# Reading substitutions in a minibinder against a bacterial acyl-CoA thioesterase

The target is a bacterial acyl-CoA thioesterase, an enzyme of the kind that hydrolyses acyl-CoA thioesters. Its site combines loops and helical segments, with charged side chains beside hydrophobic ones. The binder is a helical protein of 94 residues.

Target sequence: MSPAKQVERFALAVPIEVRFKDIDAMGHVNNAVYFTYFENARIGYWKALGLSRPRGEVAYVLAHAECDYRSPATLEDDLVCHTRVASFGRSSFAFEYLLRDGQSGRTVAEGRTVQVVYDYAAKAVRPLDDGLKEAVERFEGRSIGRT

Starting binder: NEEPDALSDLIIEIKNLIAQKKAAGNSSGALAALTALFPKYKRRAKKTQARALKNGKITEADLKELDKIRNALAKILKKLKKLPDSDADDDDAQ

A model of the two together, with the target as the first chain:
Amino acid sequence: MSPAKQVERFALAVPIEVRFKDIDAMGHVNNAVYFTYFENARIGYWKALGLSRPRGEVAYVLAHAECDYRSPATLEDDLVCHTRVASFGRSSFAFEYLLRDGQSGRTVAEGRTVQVVYDYAAKAVRPLDDGLKEAVERFEGRSIGRT
Amino acid sequence: NEEPDALSDLIIEIKNLIAQKKAAGNSSGALAALTALFPKYKRRAKKTQARALKNGKITEADLKELDKIRNALAKILKKLKKLPDSDADDDDAQ
């Protein structure tokens, strides 16, 4: 699949900075650090919807994270994390990530995370707001399935 | 080593501030000039750090280059911080 067709599936591209401390002795980004890149992509996603902290934030707990490593990232890569919501549950939602080098288009990693909506003041899981689902679908320009 | 990570922190702070100023409506030539200058120093930093990682040590020449780059990036950041967030703020300075 061409890089252009691969990215067409994602409404948002979040720039990711590779830090010196991200690099292991083999000269590659440490495998665990990729989950930090996904977290940065989520922060960028909420900013794009106008839902970043401190106003209008989406509070959640991370329930699941997975990463498929396709081609190791290096310090000199200019990474871009393509980010979309893949599905909604009753109290949860899944993100999908396509991490690639912005210059070459090389696919570096693919990921998925599941977030559960959480009210920290009440210390309780909450149903996903229908307004949030609608805002996400409007932003992405597509209908998004429930699980 | 703290110095290489401090440089990454500068790079990130500059990227964020440029994005913030652009999003807030700053279209000034000053912002454009700083935006054009920043990638030059970022690339130099990345090349020097990558060379040091490959060699397994940071040479005196590497340290001098990284210090030169850090000083340039610090100046860019300082100038960015002095810019108004938007063109509207700049107009009030009459």

Every structure and every effect on binding described here is predicted by computation, not measured.

In the starting model, the binder's first helix lies along target Glu17, Arg19, Phe20 and Lys21. Its second helix brings Lys42 and Lys46 to the acidic patch formed by target Glu17, Glu76 and Asp78, and sets Gln49 and Leu53 against the hydrophobic surface of Phe20, Ile23 and Leu75. Each variant is built on, and compared with, the best design so far, called the incumbent. Substitutions always refer to binder residues.

## 1. Lys42→Arg

Lys42→Arg gives a better predicted binder. The lysine, in helix 2, forms salt bridges with target Glu17 and Asp78. Arginine keeps them, packs against Asp78 and adds a hydrogen bond to the backbone of Asp77. Its broad guanidinium group can donate hydrogen bonds in several directions, which probably suits this cluster of acceptors. Meanwhile, binder Lys15 gains a salt bridge to Asp78, and binder Ile12 slips off target Arg19. This variant becomes the incumbent.

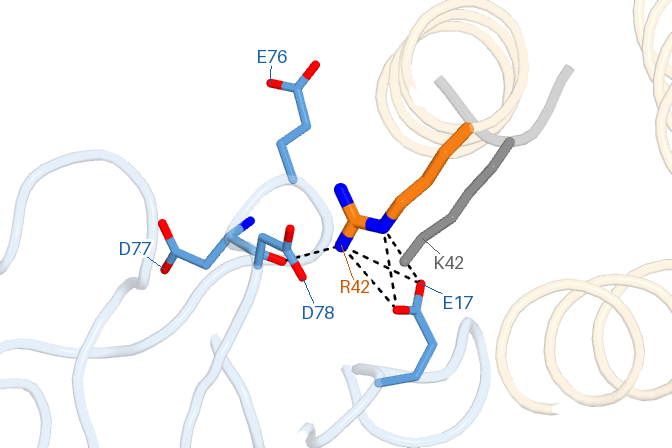
Lys42→Arg beside target Glu17, Glu76, Asp77 and Asp78, with the old side chain in gray, the new one in orange and target residues in blue. The close-ups each come from a single predicted structure, whose polar contacts are dashed; only those that persist from model to model count as bonds in the text.

## 2. Ile58→Leu

With Ile58→Leu, predicted affinity is about the same. Isoleucine in this binder loop rests against target Phe20, whereas leucine, equal in size but branched differently, makes no lasting contact. The isoleucine's contact therefore seems to contribute little. The incumbent stays.

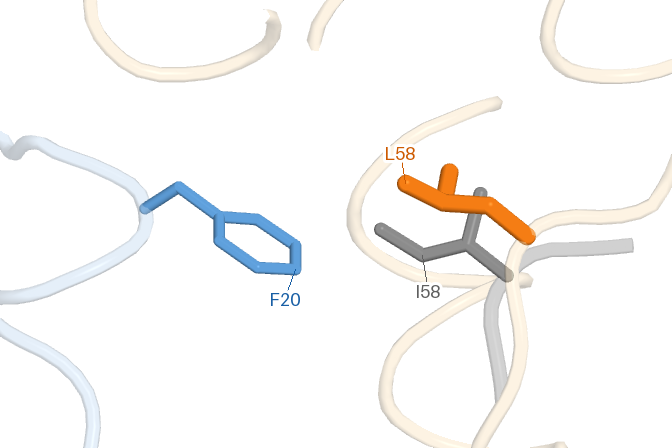
Ile58→Leu near target Phe20.

## 3. Lys78→Ala

Lys78→Ala is predicted to be harmless, but brings no gain. Neither side chain at this helix 3 position engages the target. Binder Ala50 loses its packing on target Glu76 without evident cost, and the substitution is not kept.

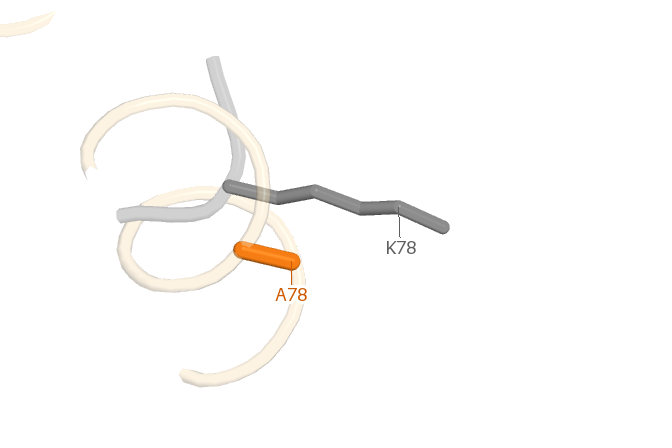
Lys78→Ala, with no target residue close enough to be drawn.

## 4. Ile11→Asn + Arg42→Asn

Ile11→Asn + Arg42→Asn makes a far poorer predicted binder. In the incumbent, Ile11 of helix 1 packs against target Glu17, while Arg42 pairs with Glu17 and Asp78. The variant cannot be placed reliably on the target, so its contacts are unknown. Short, neutral asparagine plausibly replaces neither the hydrophobic surface nor the charge, although the blame cannot be divided. The pair is discarded.

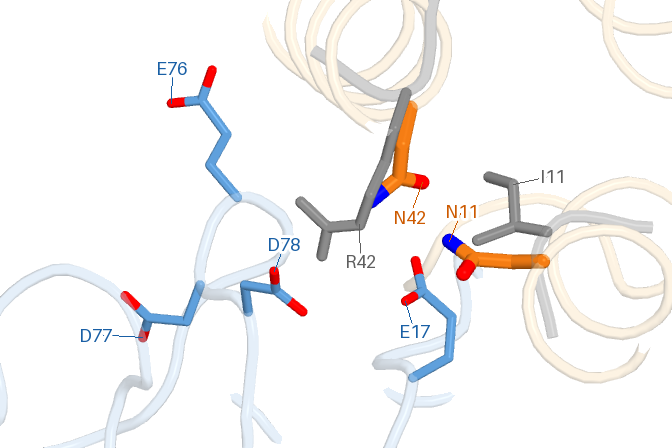
Ile11→Asn + Arg42→Asn laid onto the earlier design's pose, near target Glu17, Glu76, Asp77 and Asp78.

## 5. Ile11→Val + Arg42→Ala

Ile11→Val + Arg42→Ala also ranks far worse and is dropped. Valine, a carbon shorter than isoleucine, only grazes target Glu17, and alanine gives up all of the arginine's contacts. Losing the positive charge at the acidic patch is a likely cause, shared with the previous variant, but position 11 changes in both.

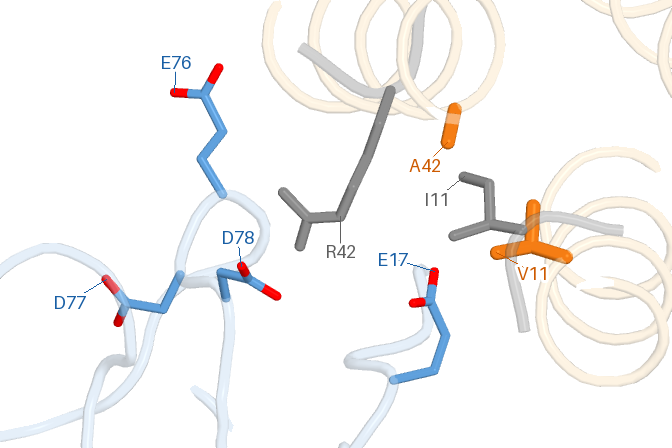
Ile11→Val + Arg42→Ala facing target Glu17, Glu76, Asp77 and Asp78.

## 6. Ala50→Ser

Ala50→Ser leaves predicted affinity essentially unchanged. Both small residues pack against target Glu76 from helix 2, and the serine hydroxyl finds no steady hydrogen bond across the interface. Alanine remains.

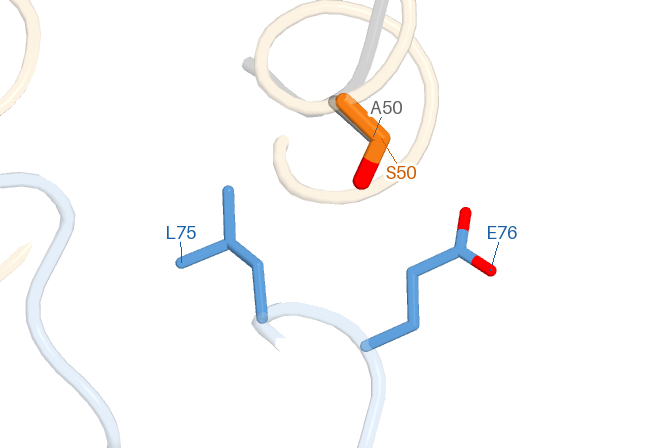
Ala50→Ser next to target Leu75 and Glu76.

## 7. Gln20→Asp + Ile58→Phe

Predicted affinity is higher with Gln20→Asp + Ile58→Phe. Gln20 in binder helix 1 has no stable partner, but aspartate forms a salt bridge with target Lys47. In the loop, phenylalanine takes over the packing on target Phe20, offering a larger, aromatic face. Either substitution, or both, could explain the gain.

Other contacts shift too. Binder Ser8 hydrogen-bonds to the backbone of target Phe20, and Ile12 returns to Arg19. Binder Lys15 loses its bridge to Asp78, and Arg42 keeps its salt bridges but loses the packing and backbone hydrogen bond it added earlier. Both substitutions enter the incumbent.

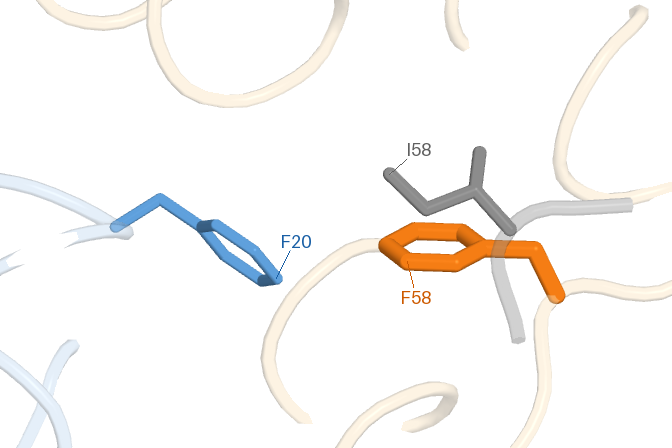
Ile58→Phe beside target Phe20.

## 8. Gln49→Met

Gln49→Met is predicted to be helpful. In the incumbent, this helix 2 glutamine packs only on target Phe20; methionine reaches Leu75 as well. A flexible, nonpolar side chain probably fits between these hydrophobic residues better than an amide, which prefers water or hydrogen-bond partners. The gain comes even though binder Asp9 loses its salt bridge with target Arg19. Met49 is carried forward.

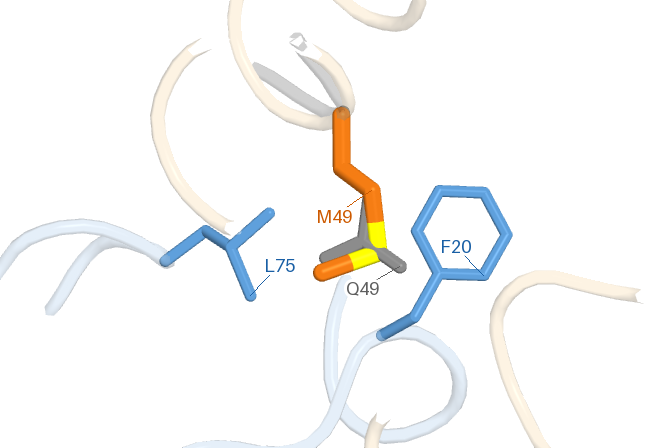
Gln49→Met with target Phe20 and Leu75.

## 9. Leu80→Val

Leu80→Val ranks level with the incumbent and is not adopted. Position 80, in helix 3, stays clear of the target with either residue. The bridge from binder Asp9 to target Arg19 reappears without benefit, suggesting that it matters little.

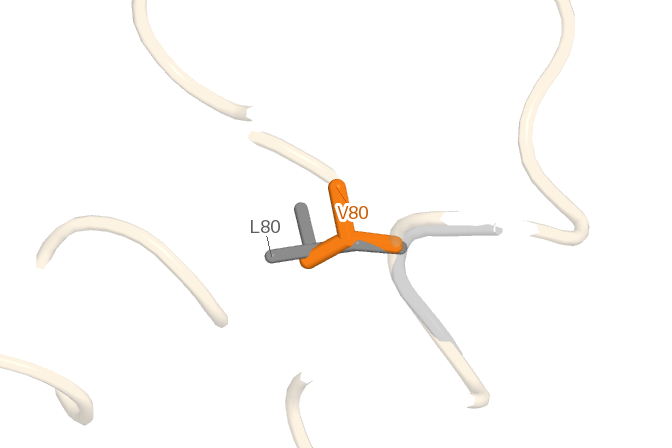
Leu80→Val, with no target residue near enough to show.

## 10. Asp9→Tyr + Arg42→Lys

Asp9→Tyr + Arg42→Lys is expected to hurt binding badly. Asp9 only brushes target Arg19, and tyrosine makes no steady contact at all. Lys42 retains the salt bridges to Glu17 and Asp78, while binder Asp5 stops packing on target Lys21. These modest changes do not explain so large a drop. Lysine has already ranked below arginine here, but a bulky, uncharged residue at position 9 may add a cost of its own. The incumbent stands.

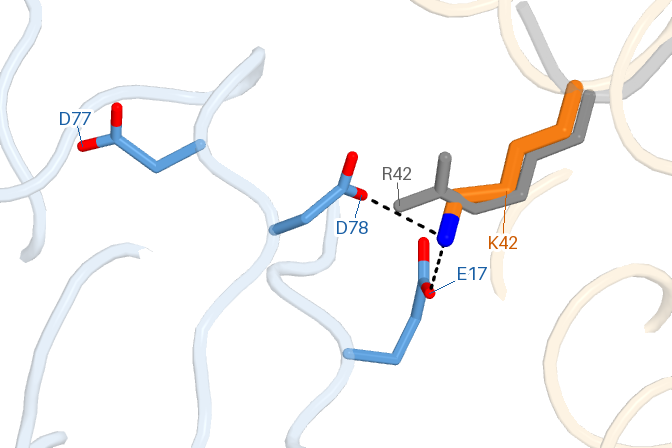
Arg42→Lys near target Glu17, Asp77 and Asp78.

## 11. Ser8→Asp

Ser8→Asp is neutral for predicted binding. Like serine, aspartate in helix 1 packs on target Arg19 and hydrogen-bonds to the backbone of Phe20, but it puts a negative charge near Glu17. Binder Asp5 trades its packing and backbone hydrogen bond at Lys21 for salt bridges with Arg19 and Lys21, and Asp9 pairs with Arg19 again. Binder Lys46 loses its hydrogen bond to the backbone of Leu75. Gains and losses may cancel, and serine stays.

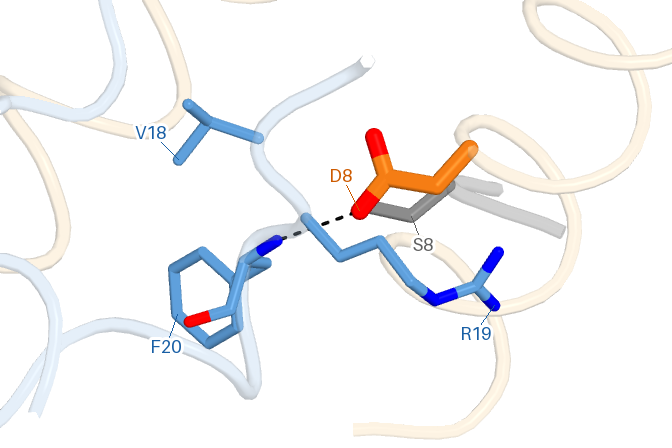
Ser8→Asp alongside target Val18, Arg19 and Phe20.

## 12. Lys78→Ala + Lys79→Glu

Lys78→Ala + Lys79→Glu ranks neither better nor worse. Both helix 3 positions are out of contact with the target before and after. The binder becomes appreciably less positive, so the result suggests that charge away from the interface counts for little. Neither substitution is retained.

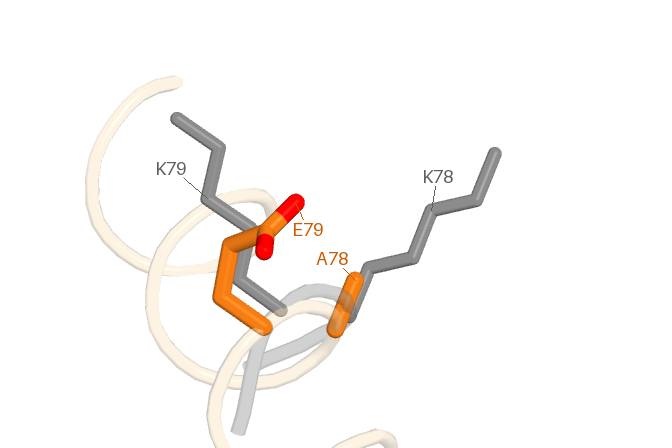
Lys78→Ala + Lys79→Glu, with no target residue within drawing range.

## 13. Asp9→Glu + Lys15→Arg

Predicted affinity holds steady with Asp9→Glu + Lys15→Arg. The longer glutamate turns a glancing contact with target Arg19 into packing and a salt bridge. Arg15, also in helix 1, reproduces the lysine's packing and salt bridge at Glu17, and binder Asn1 settles against target Phe20. Added contacts need not improve a design, perhaps because exposed ones compete with water. The incumbent is unchanged.

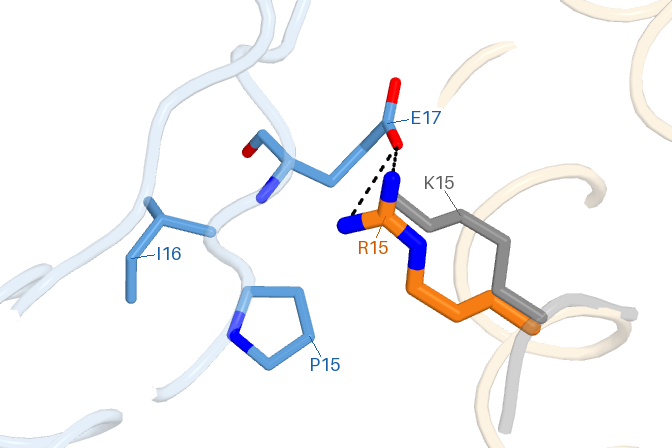
Lys15→Arg near target Pro15, Ile16 and Glu17.

## 14. Ala30→Pro

Ala30→Pro is expected neither to help nor to hurt. Neither residue touches the target. Proline often disrupts helices, but this position lies toward the start of helix 2, where it may be easier to accommodate. Alanine is kept.

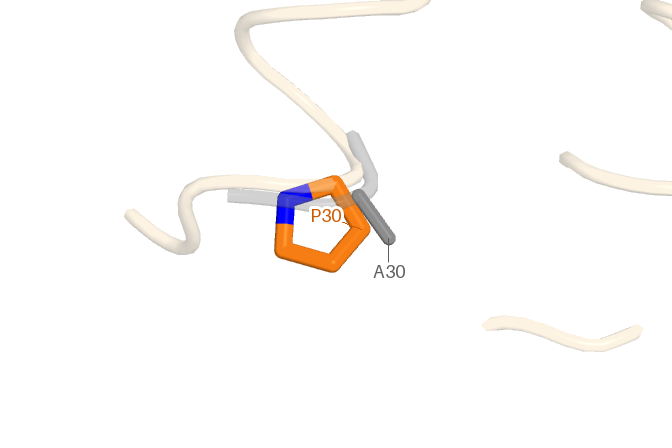
Ala30→Pro, with no target residue close enough to appear.

## 15. Lys15→Arg

Alone, Lys15→Arg yields an equally ranked variant. Arginine preserves the packing and salt bridge at target Glu17 and also leans on target Pro15. Either long, positive side chain appears sufficient here, in contrast to position 42. The incumbent keeps its lysine.

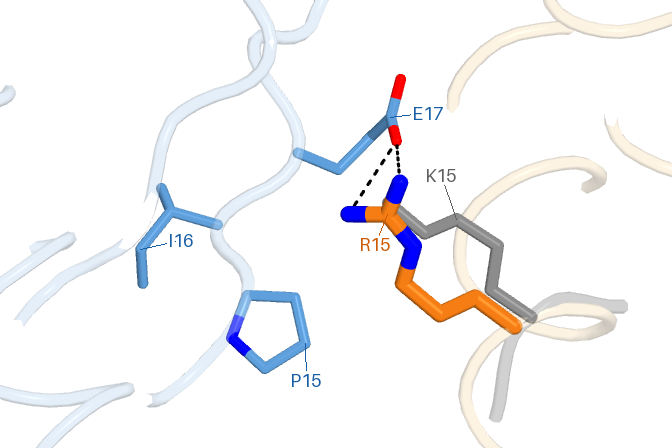
Lys15→Arg with target Pro15, Ile16 and Glu17.

## 16. Pro4→Ala + Lys15→Arg

Pro4→Ala + Lys15→Arg is predicted to be harmless, without advantage. Alanine, early in helix 1, packs on target Phe20 as proline does, and binder Asn1 joins it. Arg15 again matches lysine at Glu17. Since Lys15→Arg alone changes little, the proline ring seems dispensable. The pair is not carried forward.

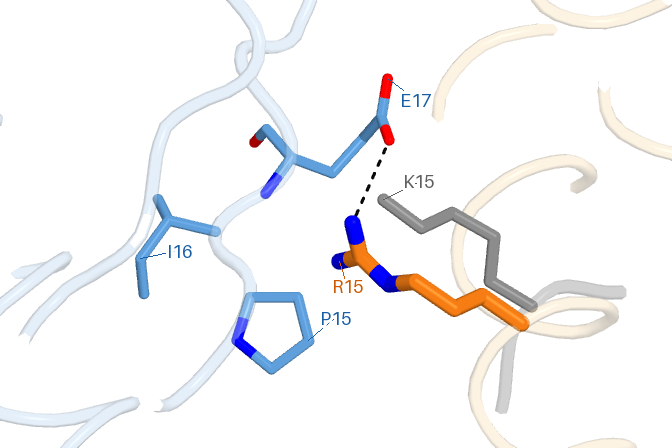
Lys15→Arg beside target Pro15, Ile16 and Glu17.

## 17. Arg42→Asp + Lys46→Met

Predicted affinity is much lower with Arg42→Asp + Lys46→Met. In the incumbent, both helix 2 residues pair with target Glu17, and Arg42 also pairs with Asp78. Lys46 additionally hydrogen-bonds to the backbones of Val18 and Leu75 and packs on Leu75 and Glu76. No trustworthy binding pose emerges for the variant. Aspartate would probably be repelled by the acidic patch, and methionine lacks lysine's charged, hydrogen-donating tip, but their effects are not separated. The variant is rejected.

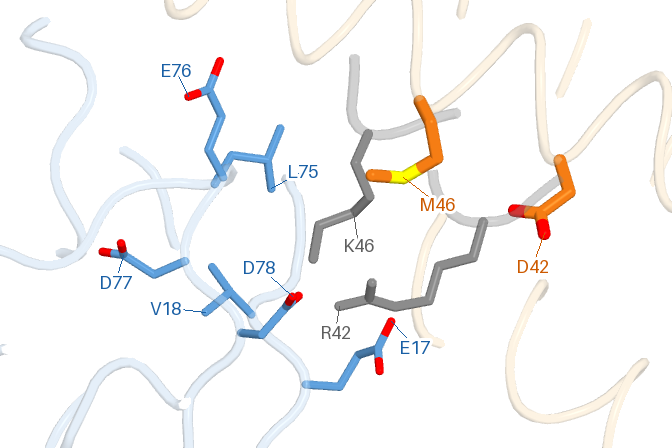
Arg42→Asp + Lys46→Met near target Glu17, Val18, Leu75, Glu76, Asp77 and Asp78.

## The resulting design and what the target favors

The best design overall carries Gln20→Asp + Lys42→Arg + Gln49→Met + Ile58→Phe. It is a far better predicted binder than the starting design, and its interface is modelled with confidence.

Final binder: NEEPDALSDLIIEIKNLIADKKAAGNSSGALAALTALFPKYRRRAKKTMARALKNGKFTEADLKELDKIRNALAKILKKLKKLPDSDADDDDAQ

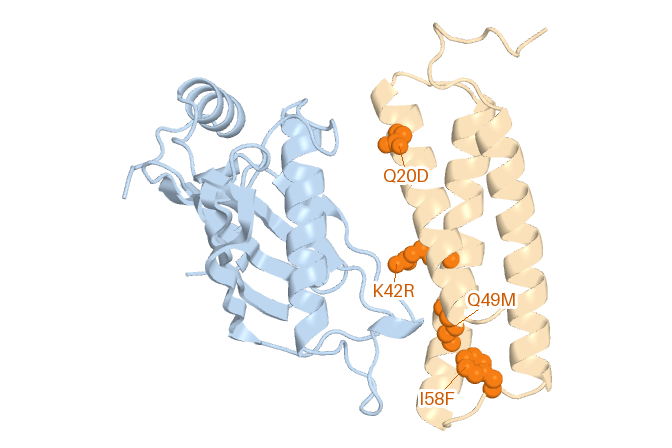
The whole final complex, with the target in pale blue, the binder in pale orange and the side chains that differ from the start as orange spheres.

The predictions favor long, positive side chains facing the target's acidic patch. Binder position 42 does best with arginine, bridging Glu17 and Asp78. Lys46 ties Glu17 to the nearby target backbone, and position 15 accepts lysine or arginine. Binder Ile11 and Ile12 supply hydrophobic packing against Glu17.

Around target Phe20, Ile23 and Leu75, the predictions favor nonpolar side chains: methionine over glutamine at binder position 49, with Leu53 and Phe58 alongside. Binder Asp20 offers an acidic partner to target Lys47, although its benefit is only seen together with Phe58. Small residues suffice at binder positions 4 and 50.

The main thing to avoid is stripping positive charge from the acidic patch. Every variant that does so ranks far worse, though each changes Ile11 or Lys46 as well as Arg42. Tyrosine at position 9 combined with lysine at 42 is also strongly disfavored. Extra salt bridges to target Arg19, and the substitutions tried away from the interface, bring no predicted gain.